Mutating a nanobody against a FeoA family protein

Target, a FeoA family protein from Eubacteriales: MTLDSVKRGQRVKILSIPDDMIRTQAIRFGIAEGAVVTCREIVPAGPVVISLHNQEIAIGRKLAKNIMVEAVVSSPEKALPDKIE

Starting nanobody, numbered sequentially rather than by an antibody scheme: QVQLVESGGGLVQAGGSLRLSCAASGSLGIILEEGWYRQAPGKQRELVATIIFGGIYIYADSVKGRFTISRDNAKNTVYLQMNSLKPEDTAVYYCRHEIYRGGRTYVYWGQGTQVTVSS

A model of the two together, with the target as the first chain:
């Protein structure tokens, strides 16, 4: 799937970044093929906002449509429900 | 040759705002990256916010929601809008550009502008 189709809170692994210049620059910030990122926000008609390490990253929808990702299956929030009395 | 001139720094109270400007001139070529780094006394220079060619905007977690990077293509100027300033934001702020020209990349830094946030 592409980065523009992920949902808020979803963790995804980056599979490919389409442009060599963009890919080379993004590597300096840890944004590389194999990196796991968390979707923080999908702005309506706007950027896809992700987080990686100590960075917030806003990616325009046009570029996000061309970044291939795959879902990371295990989410910590889904593994442990709130305490039940 | 590229020259970067920062402006807009100064002394401000906590909770206040400042807008930094970085005007670029010279043989700009293709701008691969343009942004802001900062260095507090005794610390390493760290990323604040940067724009990567192709529309990727990167912010340090410590400034998200408070700082906004933008550019004016007509003026070749990059801005950093800094809102809700904290004493921890006190540093020298440096403009950095990475430029692709003639098959090579070049890195340029400005001289820096001091930002001081008093409590």
């Amino acid at each position: 799937m592409t980065l523009d189709s992920v949902k808020r809170g979803q963790r995804v692994k980056i599979l490919s970044i389409p442009d060599d210049m963009i890919r080379t620059q993004a590597i300096r910030f840890g944004i590389a093929e194999g990196a796991v990122v968390t979707c923080r926000e999908i702005v309506p008609a706007g950027p896809v906002v992700i987080s990686l390490h100590n960075q917030e990253i806003a990616i325009g929808r046009k570029l996000a449509k061309n970044i291939m990702v795959e879902a990371v299956v295990s989410s910590p929030e889904k593994a442990l429900p709130d305490k039940i009395e | 040759q590229v020259q970067l001139v920062e402006s807009g720094g100064g002394l401000v109270q906590a909770g206040g705002s400042l807008r930094l400007s970085c005007a670029a001139s010279g043989s700009l070529g293709i701008i691969l990256e343009e942004g802001w780094y900062r260095q507090a006394p005794g610390k390493q220079r760290e990323l604040v916010a940067t724009i990567i060619f192709g529309g990727i905007y990167i912010y340090a977690d410590s400034v998200k929601g408070r700082f906004t990077i933008s550019r004016d293509n007509a003026k070749n100027t990059v801005y950093l809008q800094m809102n809700s300033l904290k004493p921890e934001d006190t540093a020298v702020y440096y403009c950095r550009h990475e430029i692709y020209r003639g098959g090579r990349t070049y890195v340029y830094w400005g001289q820096g502008t001091q930002v001081t946030v008093s409590s």

All structures and outcomes here are model predictions, not experimental results.

1. The first candidate is E34A, in the binder's CDR1, where E34 has no lasting contact with the target. Grafting E34A onto the starting design greatly improves its predicted grip, and the mutation is carried forward. A34 makes no steady contact either, and binder D61 loses a hydrogen bond to the backbone of target Q55. The contacts do not explain the gain; alanine may simply suit the nanobody's own structure better.

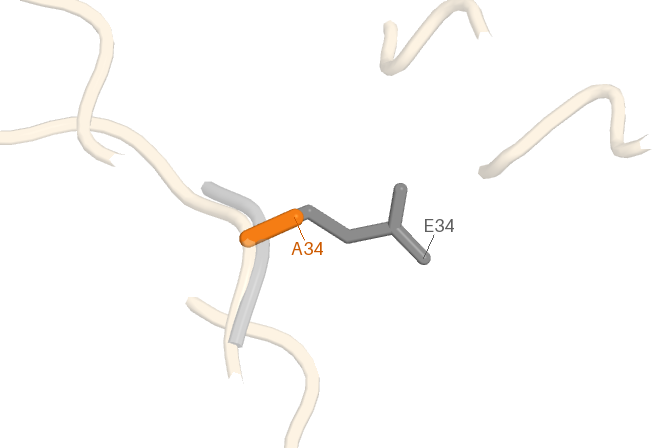
Close-up of E34A, with the old side chain gray and the new one orange; target residues, blue in these close-ups, are too distant to appear. Here and below, any dashes link polar atoms that lie close in one sampled model; only those that persist from model to model count as bonds in the text.

2. I52L changes a CDR2 residue that rests against Q25 and F29 on a target helix. If you make I52L in this binder, predicted binding goes up, so E34A+I52L becomes the best design so far. L52 touches the same two residues, while binder I58 loses contact with target I31. Leucine branches farther from the backbone than isoleucine and probably fits the helix surface more comfortably.

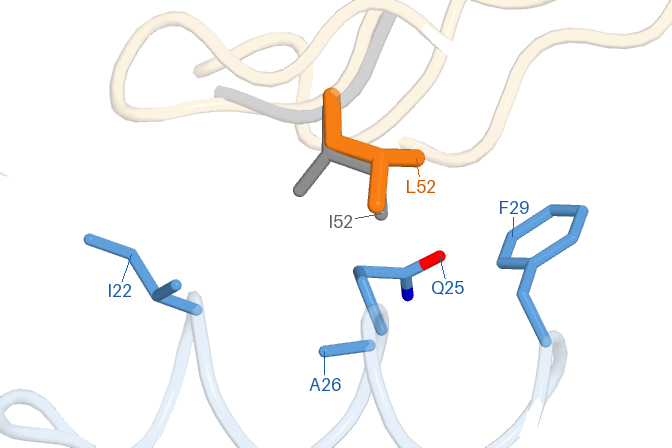
I52L beside target I22, Q25, A26 and F29.

3. G55E adds an acidic side chain to a CDR2 glycine whose backbone hydrogen-bonds to that of target G60. Following G55E, predicted binding is reduced, and glycine stays. The backbone bond survives, and binder F53 even gains contact with target Q25. No lost contact accounts for the decline, though glutamate's size or charge may be awkward here.

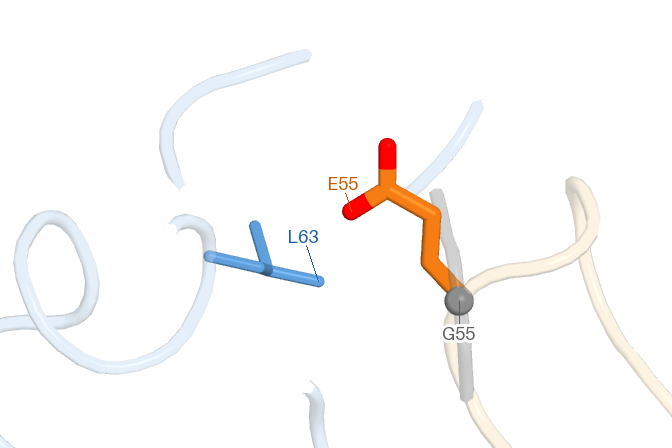
G55E near target L63.

4. Next is L32P+G54D+Y59P. Binder L32 lies against target M21 and Q25, G54 grazes target I22 and L63, and Y59 pairs backbone to backbone with target E56. This variant's predicted grip is far looser than before, and it is set aside. No reliable binding arrangement emerges. Proline lacks an amide hydrogen and could disrupt strand pairing at position 59, but either of the other mutations could also be responsible.

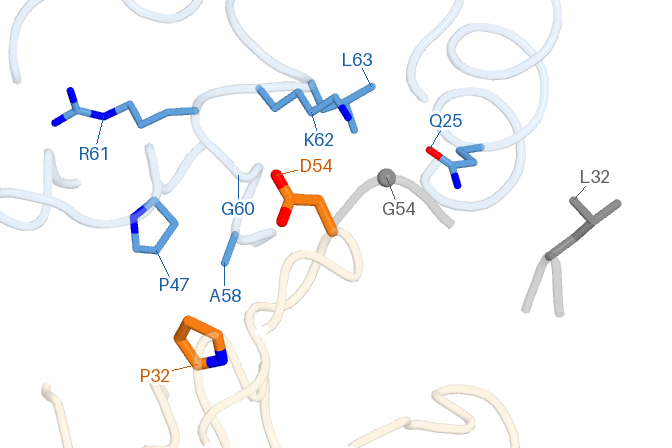
G54D and L32P, with target residues including Q25, G60 and L63.

5. I56Y+I58E+R96Y alters two nonpolar contacts and a charge. Binder I56 meets target I59 and L63, I58 meets target F29, Q55 and I57, and R96 in CDR3 sits near the similarly charged target R28. Grafting these mutations onto the best design so far sharply loosens its predicted grip. The binder has no dependable placement. Any relief of charge repulsion may be outweighed by putting glutamate against a largely nonpolar patch.

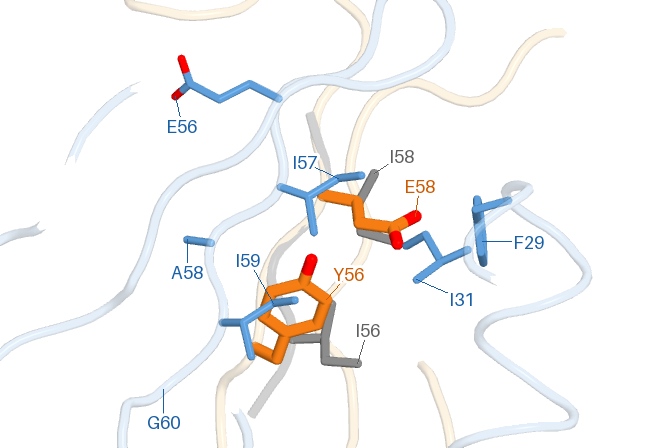
I56Y and I58E laid onto the earlier design's pose, near target F29, I57 and I59.

6. G55S+I56M+I58M changes the glycine bonded to target G60 and both isoleucines that cover the target strand around I57 and I59. If you make these mutations, predicted binding goes down steeply. The geometry of the complex becomes uncertain. Methionine is nonpolar but more flexible and less strand-favoring than isoleucine, so shape may matter here, although the three effects cannot be separated.

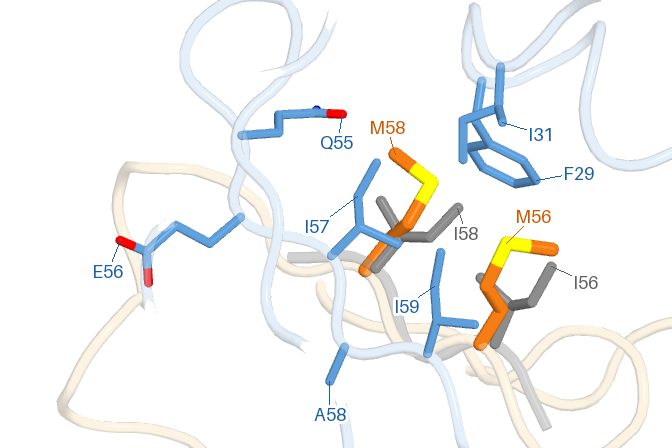
I56M and I58M, with target residues including F29, Q55, I57 and I59.

7. L32G+G54L+Y100R involves all three CDRs. Binder L32 and Y100 both touch target M21, L32 also reaches target Q25, and G54 skims target I22 and L63. Following these mutations, predicted binding is greatly reduced. G32 only brushes its old partners, while L54 meets target I22 and R100 stays on target M21. Binder I30 gains contact with target M21, and F53 gains a backbone hydrogen bond to target Q25. However, binder G55 loses its bond to target G60, and K64 its salt bridge to target E56; the losses plausibly outweigh the gains.

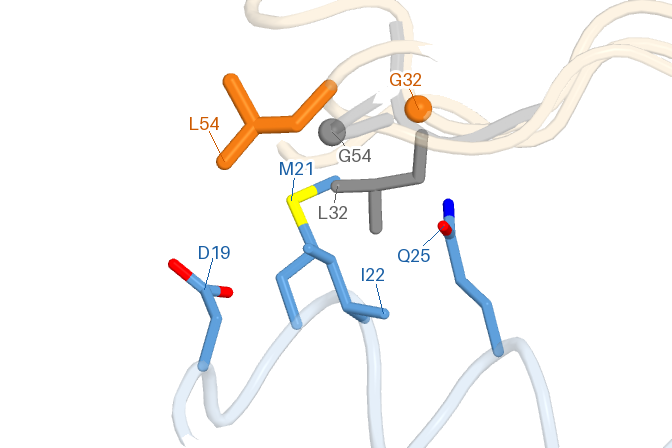
L32G and G54L beside target D19, M21, I22 and Q25.

8. Consider T50V+G55I+E98N. Binder T50 sits against target F29, G55 bonds to the backbone of target G60, and E98 hydrogen-bonds to target Q25. The variant's modelled grip is much looser than before. With no trustworthy pose, its contacts cannot be read. A branched residue at 55 might strain CDR2, and the shorter N98 might fall short of target Q25, but neither is tested alone.

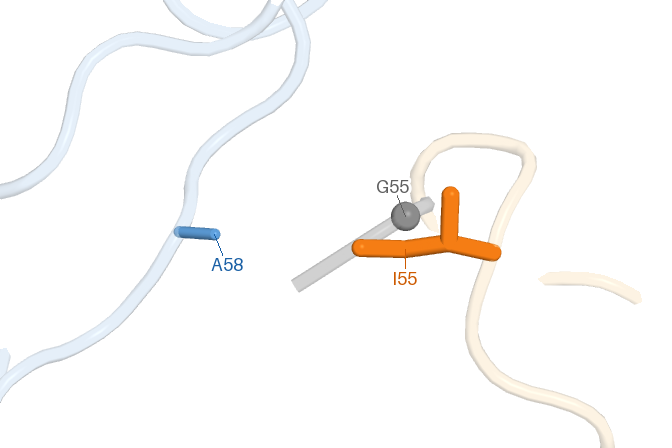
G55I near target A58.

9. T50E replaces just the small CDR2 threonine that touches target F29. Grafting T50E onto the best design so far greatly loosens its computed grip. No well-defined complex results. A likely reason is that glutamate is too long for this spot and would have to shed water beside an aromatic ring that cannot balance its charge.

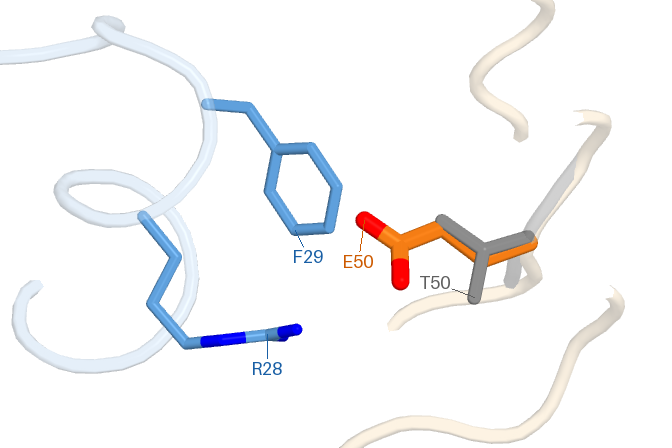
T50E laid onto the earlier design's pose, beside target R28 and F29.

10. G102S changes a CDR3 glycine with no persistent target contact. If you make G102S in this binder, predicted binding stays about where it was, and the best design so far remains E34A+I52L. S102 also finds no steady partner. Elsewhere, binder I30 gains contact with target M21, and G55 loses its bond to target G60. Position 102 seems to tolerate serine because it lies outside the contact surface.

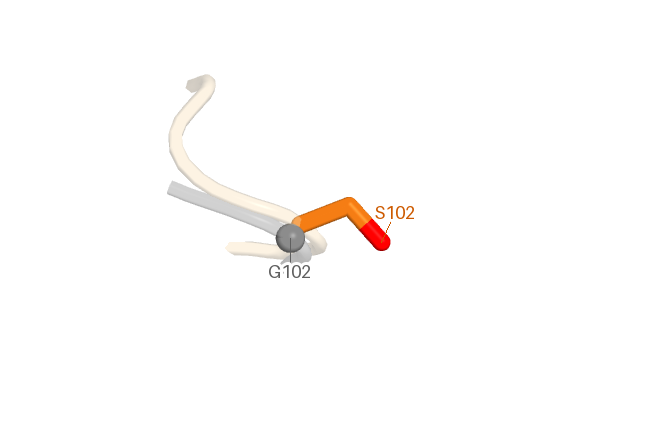
G102S, with no target residue near enough to draw.

11. In E33P+G54K+Y57D, the binder residues replaced are E33, which forms a salt bridge with target R28; G54, which lightly touches target I22 and L63; and Y57, which pairs with the backbone of target A58. Following these mutations, predicted binding is much reduced. The binder cannot be placed reliably. Proline cannot supply the salt bridge and aspartate is a poor strand former, so several causes are plausible.

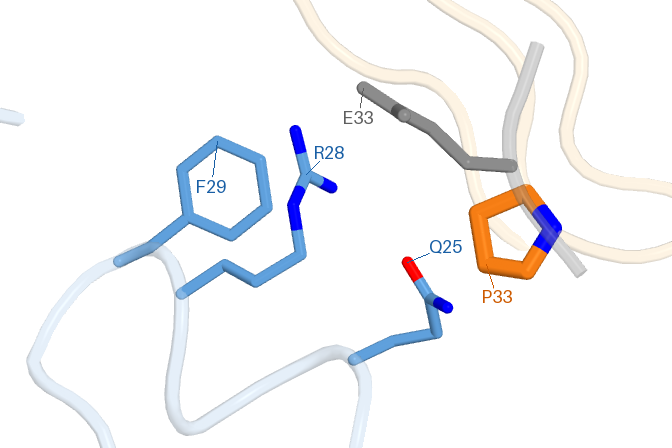
E33P laid onto the earlier design's pose, near target Q25, R28 and F29.

12. A34M+F53N+G55E comes next. Binder A34 has no steady target partner, F53 covers target M21 and I22, and G55 bonds to target G60. This variant's predicted grip is looser than before. M34 remains without steady contact and E55 keeps the backbone bond, but N53 retains only target I22. Losing nonpolar contact with target M21 may hurt, although G55E is unfavorable alone and could explain the decline.

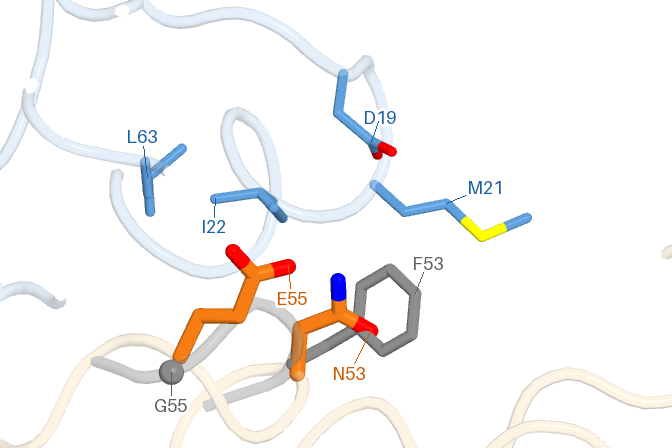
G55E and F53N beside target D19, M21, I22 and L63.

13. L52A+Y59S+R96S shortens three binder side chains. L52 contacts target Q25 and F29, Y59 pairs with the backbone of target E56, and R96 neighbors target R28. Grafting this set onto the best design so far severely loosens its predicted grip. No convincing bound structure appears. Alanine probably leaves a gap against the helix, while the serines may remove support within the nanobody.

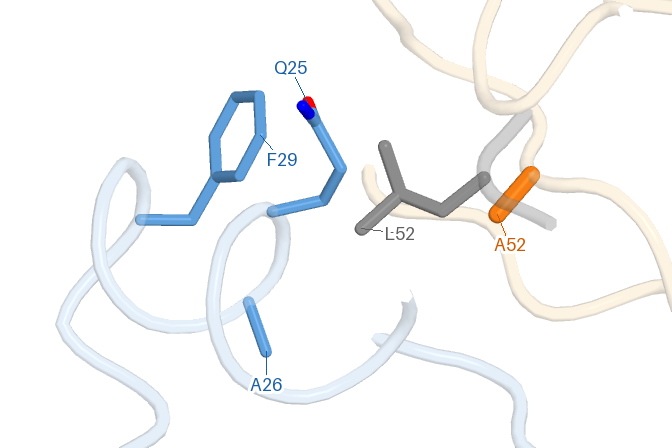
L52A laid onto the earlier design's pose, beside target Q25, A26 and F29.

14. I58L exchanges isomers at the CDR2 position touching target F29, Q55 and I57. If you make I58L in this binder, predicted binding goes down sharply. The binding orientation is no longer clear. Position 58 lies between two residues that pair with the target strand, so isoleucine's branching near the backbone may support both strand geometry and fit. The same exchange helps at position 52: how conservative a mutation is depends on its site.

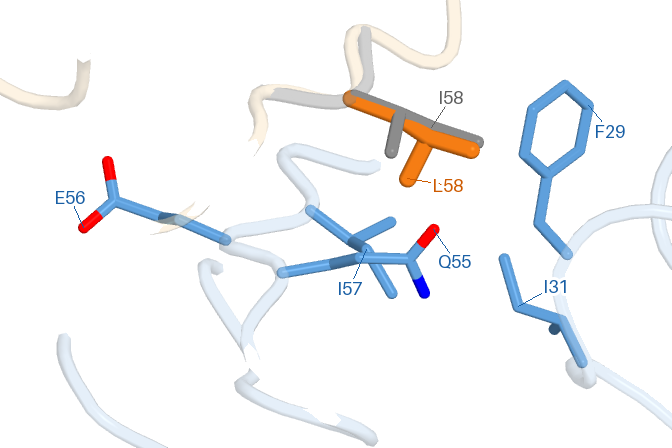
I58L laid onto the earlier design's pose, near target F29, I31, Q55 and I57.

15. L52F+G55I+Y57L stays within CDR2. Binder L52 lies on target Q25 and F29, while G55 and Y57 make backbone bonds to target G60 and A58, respectively. The variant's expected grip is far looser than before. Its position on the target is unresolved. Phenylalanine may crowd the helix, or isoleucine may restrict the backbone at 55, but no single mutation can be blamed.

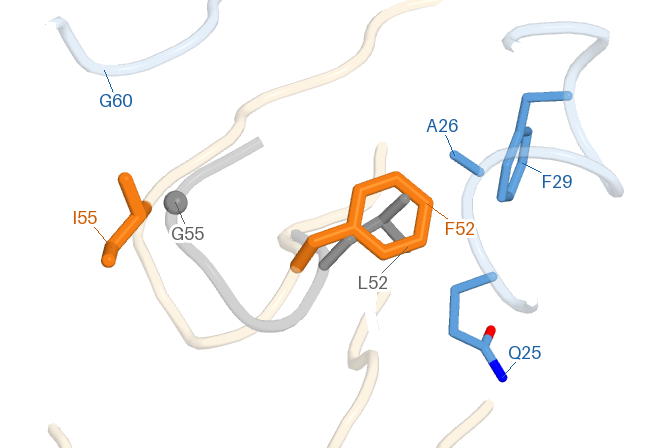
L52F and G55I laid onto the earlier design's pose, near target Q25, A26, F29 and G60.

16. G55W puts the largest side chain on the binder glycine that bonds to target G60. Following G55W, predicted binding is greatly reduced. There is no credible pose to inspect. Taken with G55E, the result suggests that this position has little tolerance for large side chains, whether charged or aromatic.

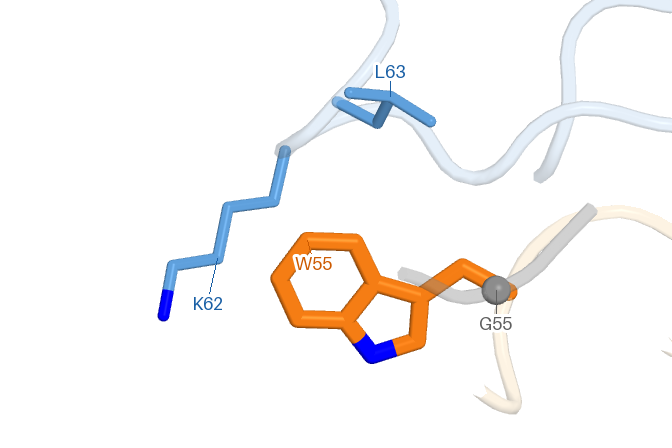
G55W beside target K62 and L63.

17. E33I replaces the CDR1 glutamate that forms a salt bridge with target R28. Grafting E33I onto the best design so far greatly loosens its predicted grip. I33 now touches target F29, binder L52 and Y57 gain contacts with target A26 and A58, and binder E98 forms its own salt bridge to target R28. Yet three framework interactions vanish: binder Y37 with target R28, D61 with target Q55, and the K64 salt bridge with target E56. The new contacts apparently cannot replace the original polar network.

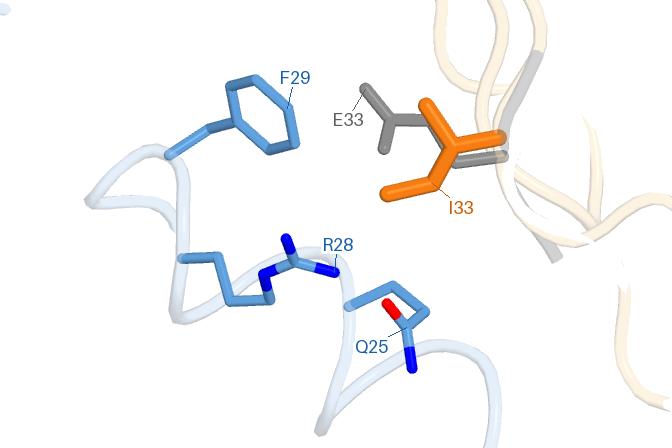
E33I beside target Q25, R28 and F29.

18. T50P returns to the binder threonine next to target F29. If you make T50P in this binder, computed binding goes down a long way. P50 still touches that ring, but binder L52 loses target Q25, and K64 loses its salt bridge to target E56. Proline probably distorts the start of CDR2, disturbing other contacts while preserving its own.

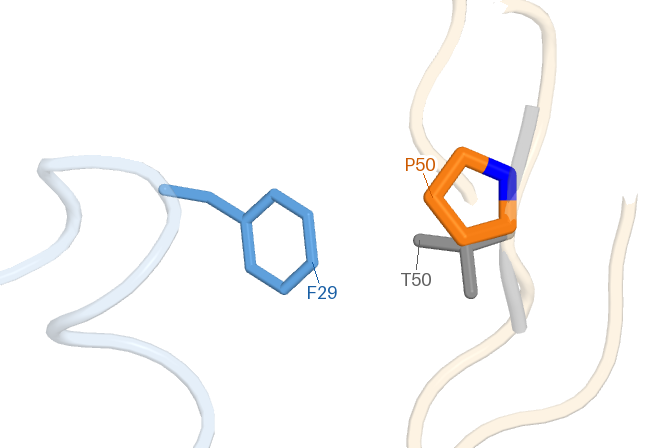
T50P beside target F29.

19. F53I+G55S+G102S is also made on E34A+I52L. Binder F53 rests on target M21 and I22, G55 bonds to target G60, and G102 has no steady partner. Following these mutations, predicted binding is enhanced, and all three are kept. I53 and S55 preserve the old contacts, and S102 adds none, so the contacts alone do not explain the gain. Since G102S by itself changes little, the benefit probably comes from position 53, position 55 or the combination.

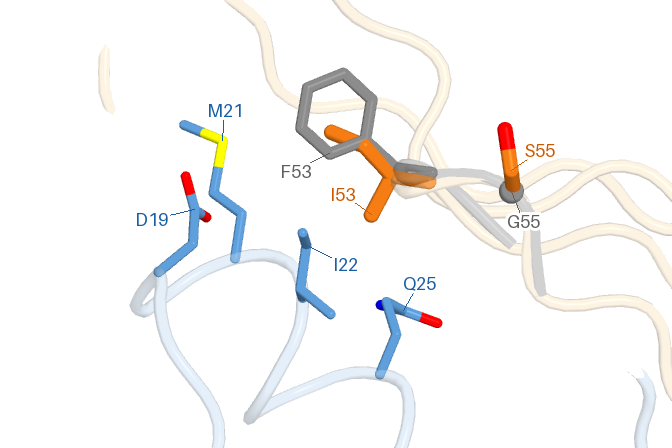
F53I and G55S beside target D19, M21, I22 and Q25.

The best design overall is E34A+I52L+F53I+G55S+G102S. It has a confidently modelled interface and is predicted to bind far better than the starting nanobody.

Final sequence: QVQLVESGGGLVQAGGSLRLSCAASGSLGIILEAGWYRQAPGKQRELVATILIGSIYIYADSVKGRFTISRDNAKNTVYLQMNSLKPEDTAVYYCRHEIYRSGRTYVYWGQGTQVTVSS

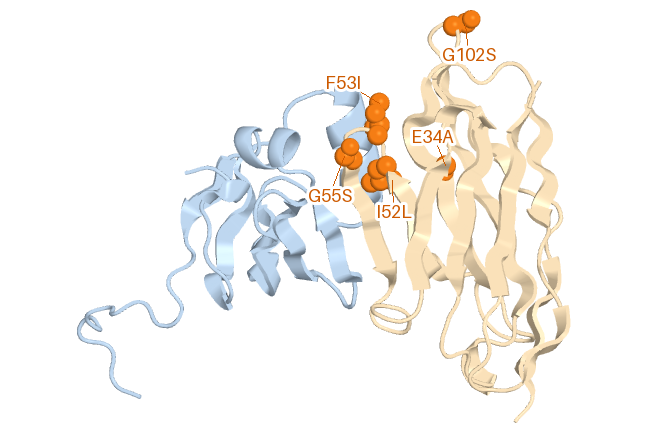
The final complex, with the target pale blue, the binder pale orange and side chains that differ from the start as orange spheres.

The predictions favor a binder that pairs CDR2 with the target's strand. Binder S55, Y57, Y59 and framework D61 make backbone hydrogen bonds to target G60, A58, E56 and N54, respectively. Position 55 does best small, as glycine or serine. Isoleucines at binder positions 56 and 58 cover target I59, L63, I57 and F29, and even leucine is disfavored at 58.

Against the target helix, the predictions favor closely fitting, mostly nonpolar side chains: binder L52, L47 and the small T50 around target F29, and binder I30, L32, I53 and Y100 around target M21. Polar partners complete the interface, with binder E33 and Y37 holding target R28, E98 bonding to target Q25, and K64 pairing with target E56. Away from these contacts, alanine is strongly preferred to glutamate at binder position 34.

The changes to avoid in the binder, on these predictions, are glutamate or proline at 50, large side chains at 55, a reshaped side chain at 58, and trading the acid at 33 for a nonpolar contact.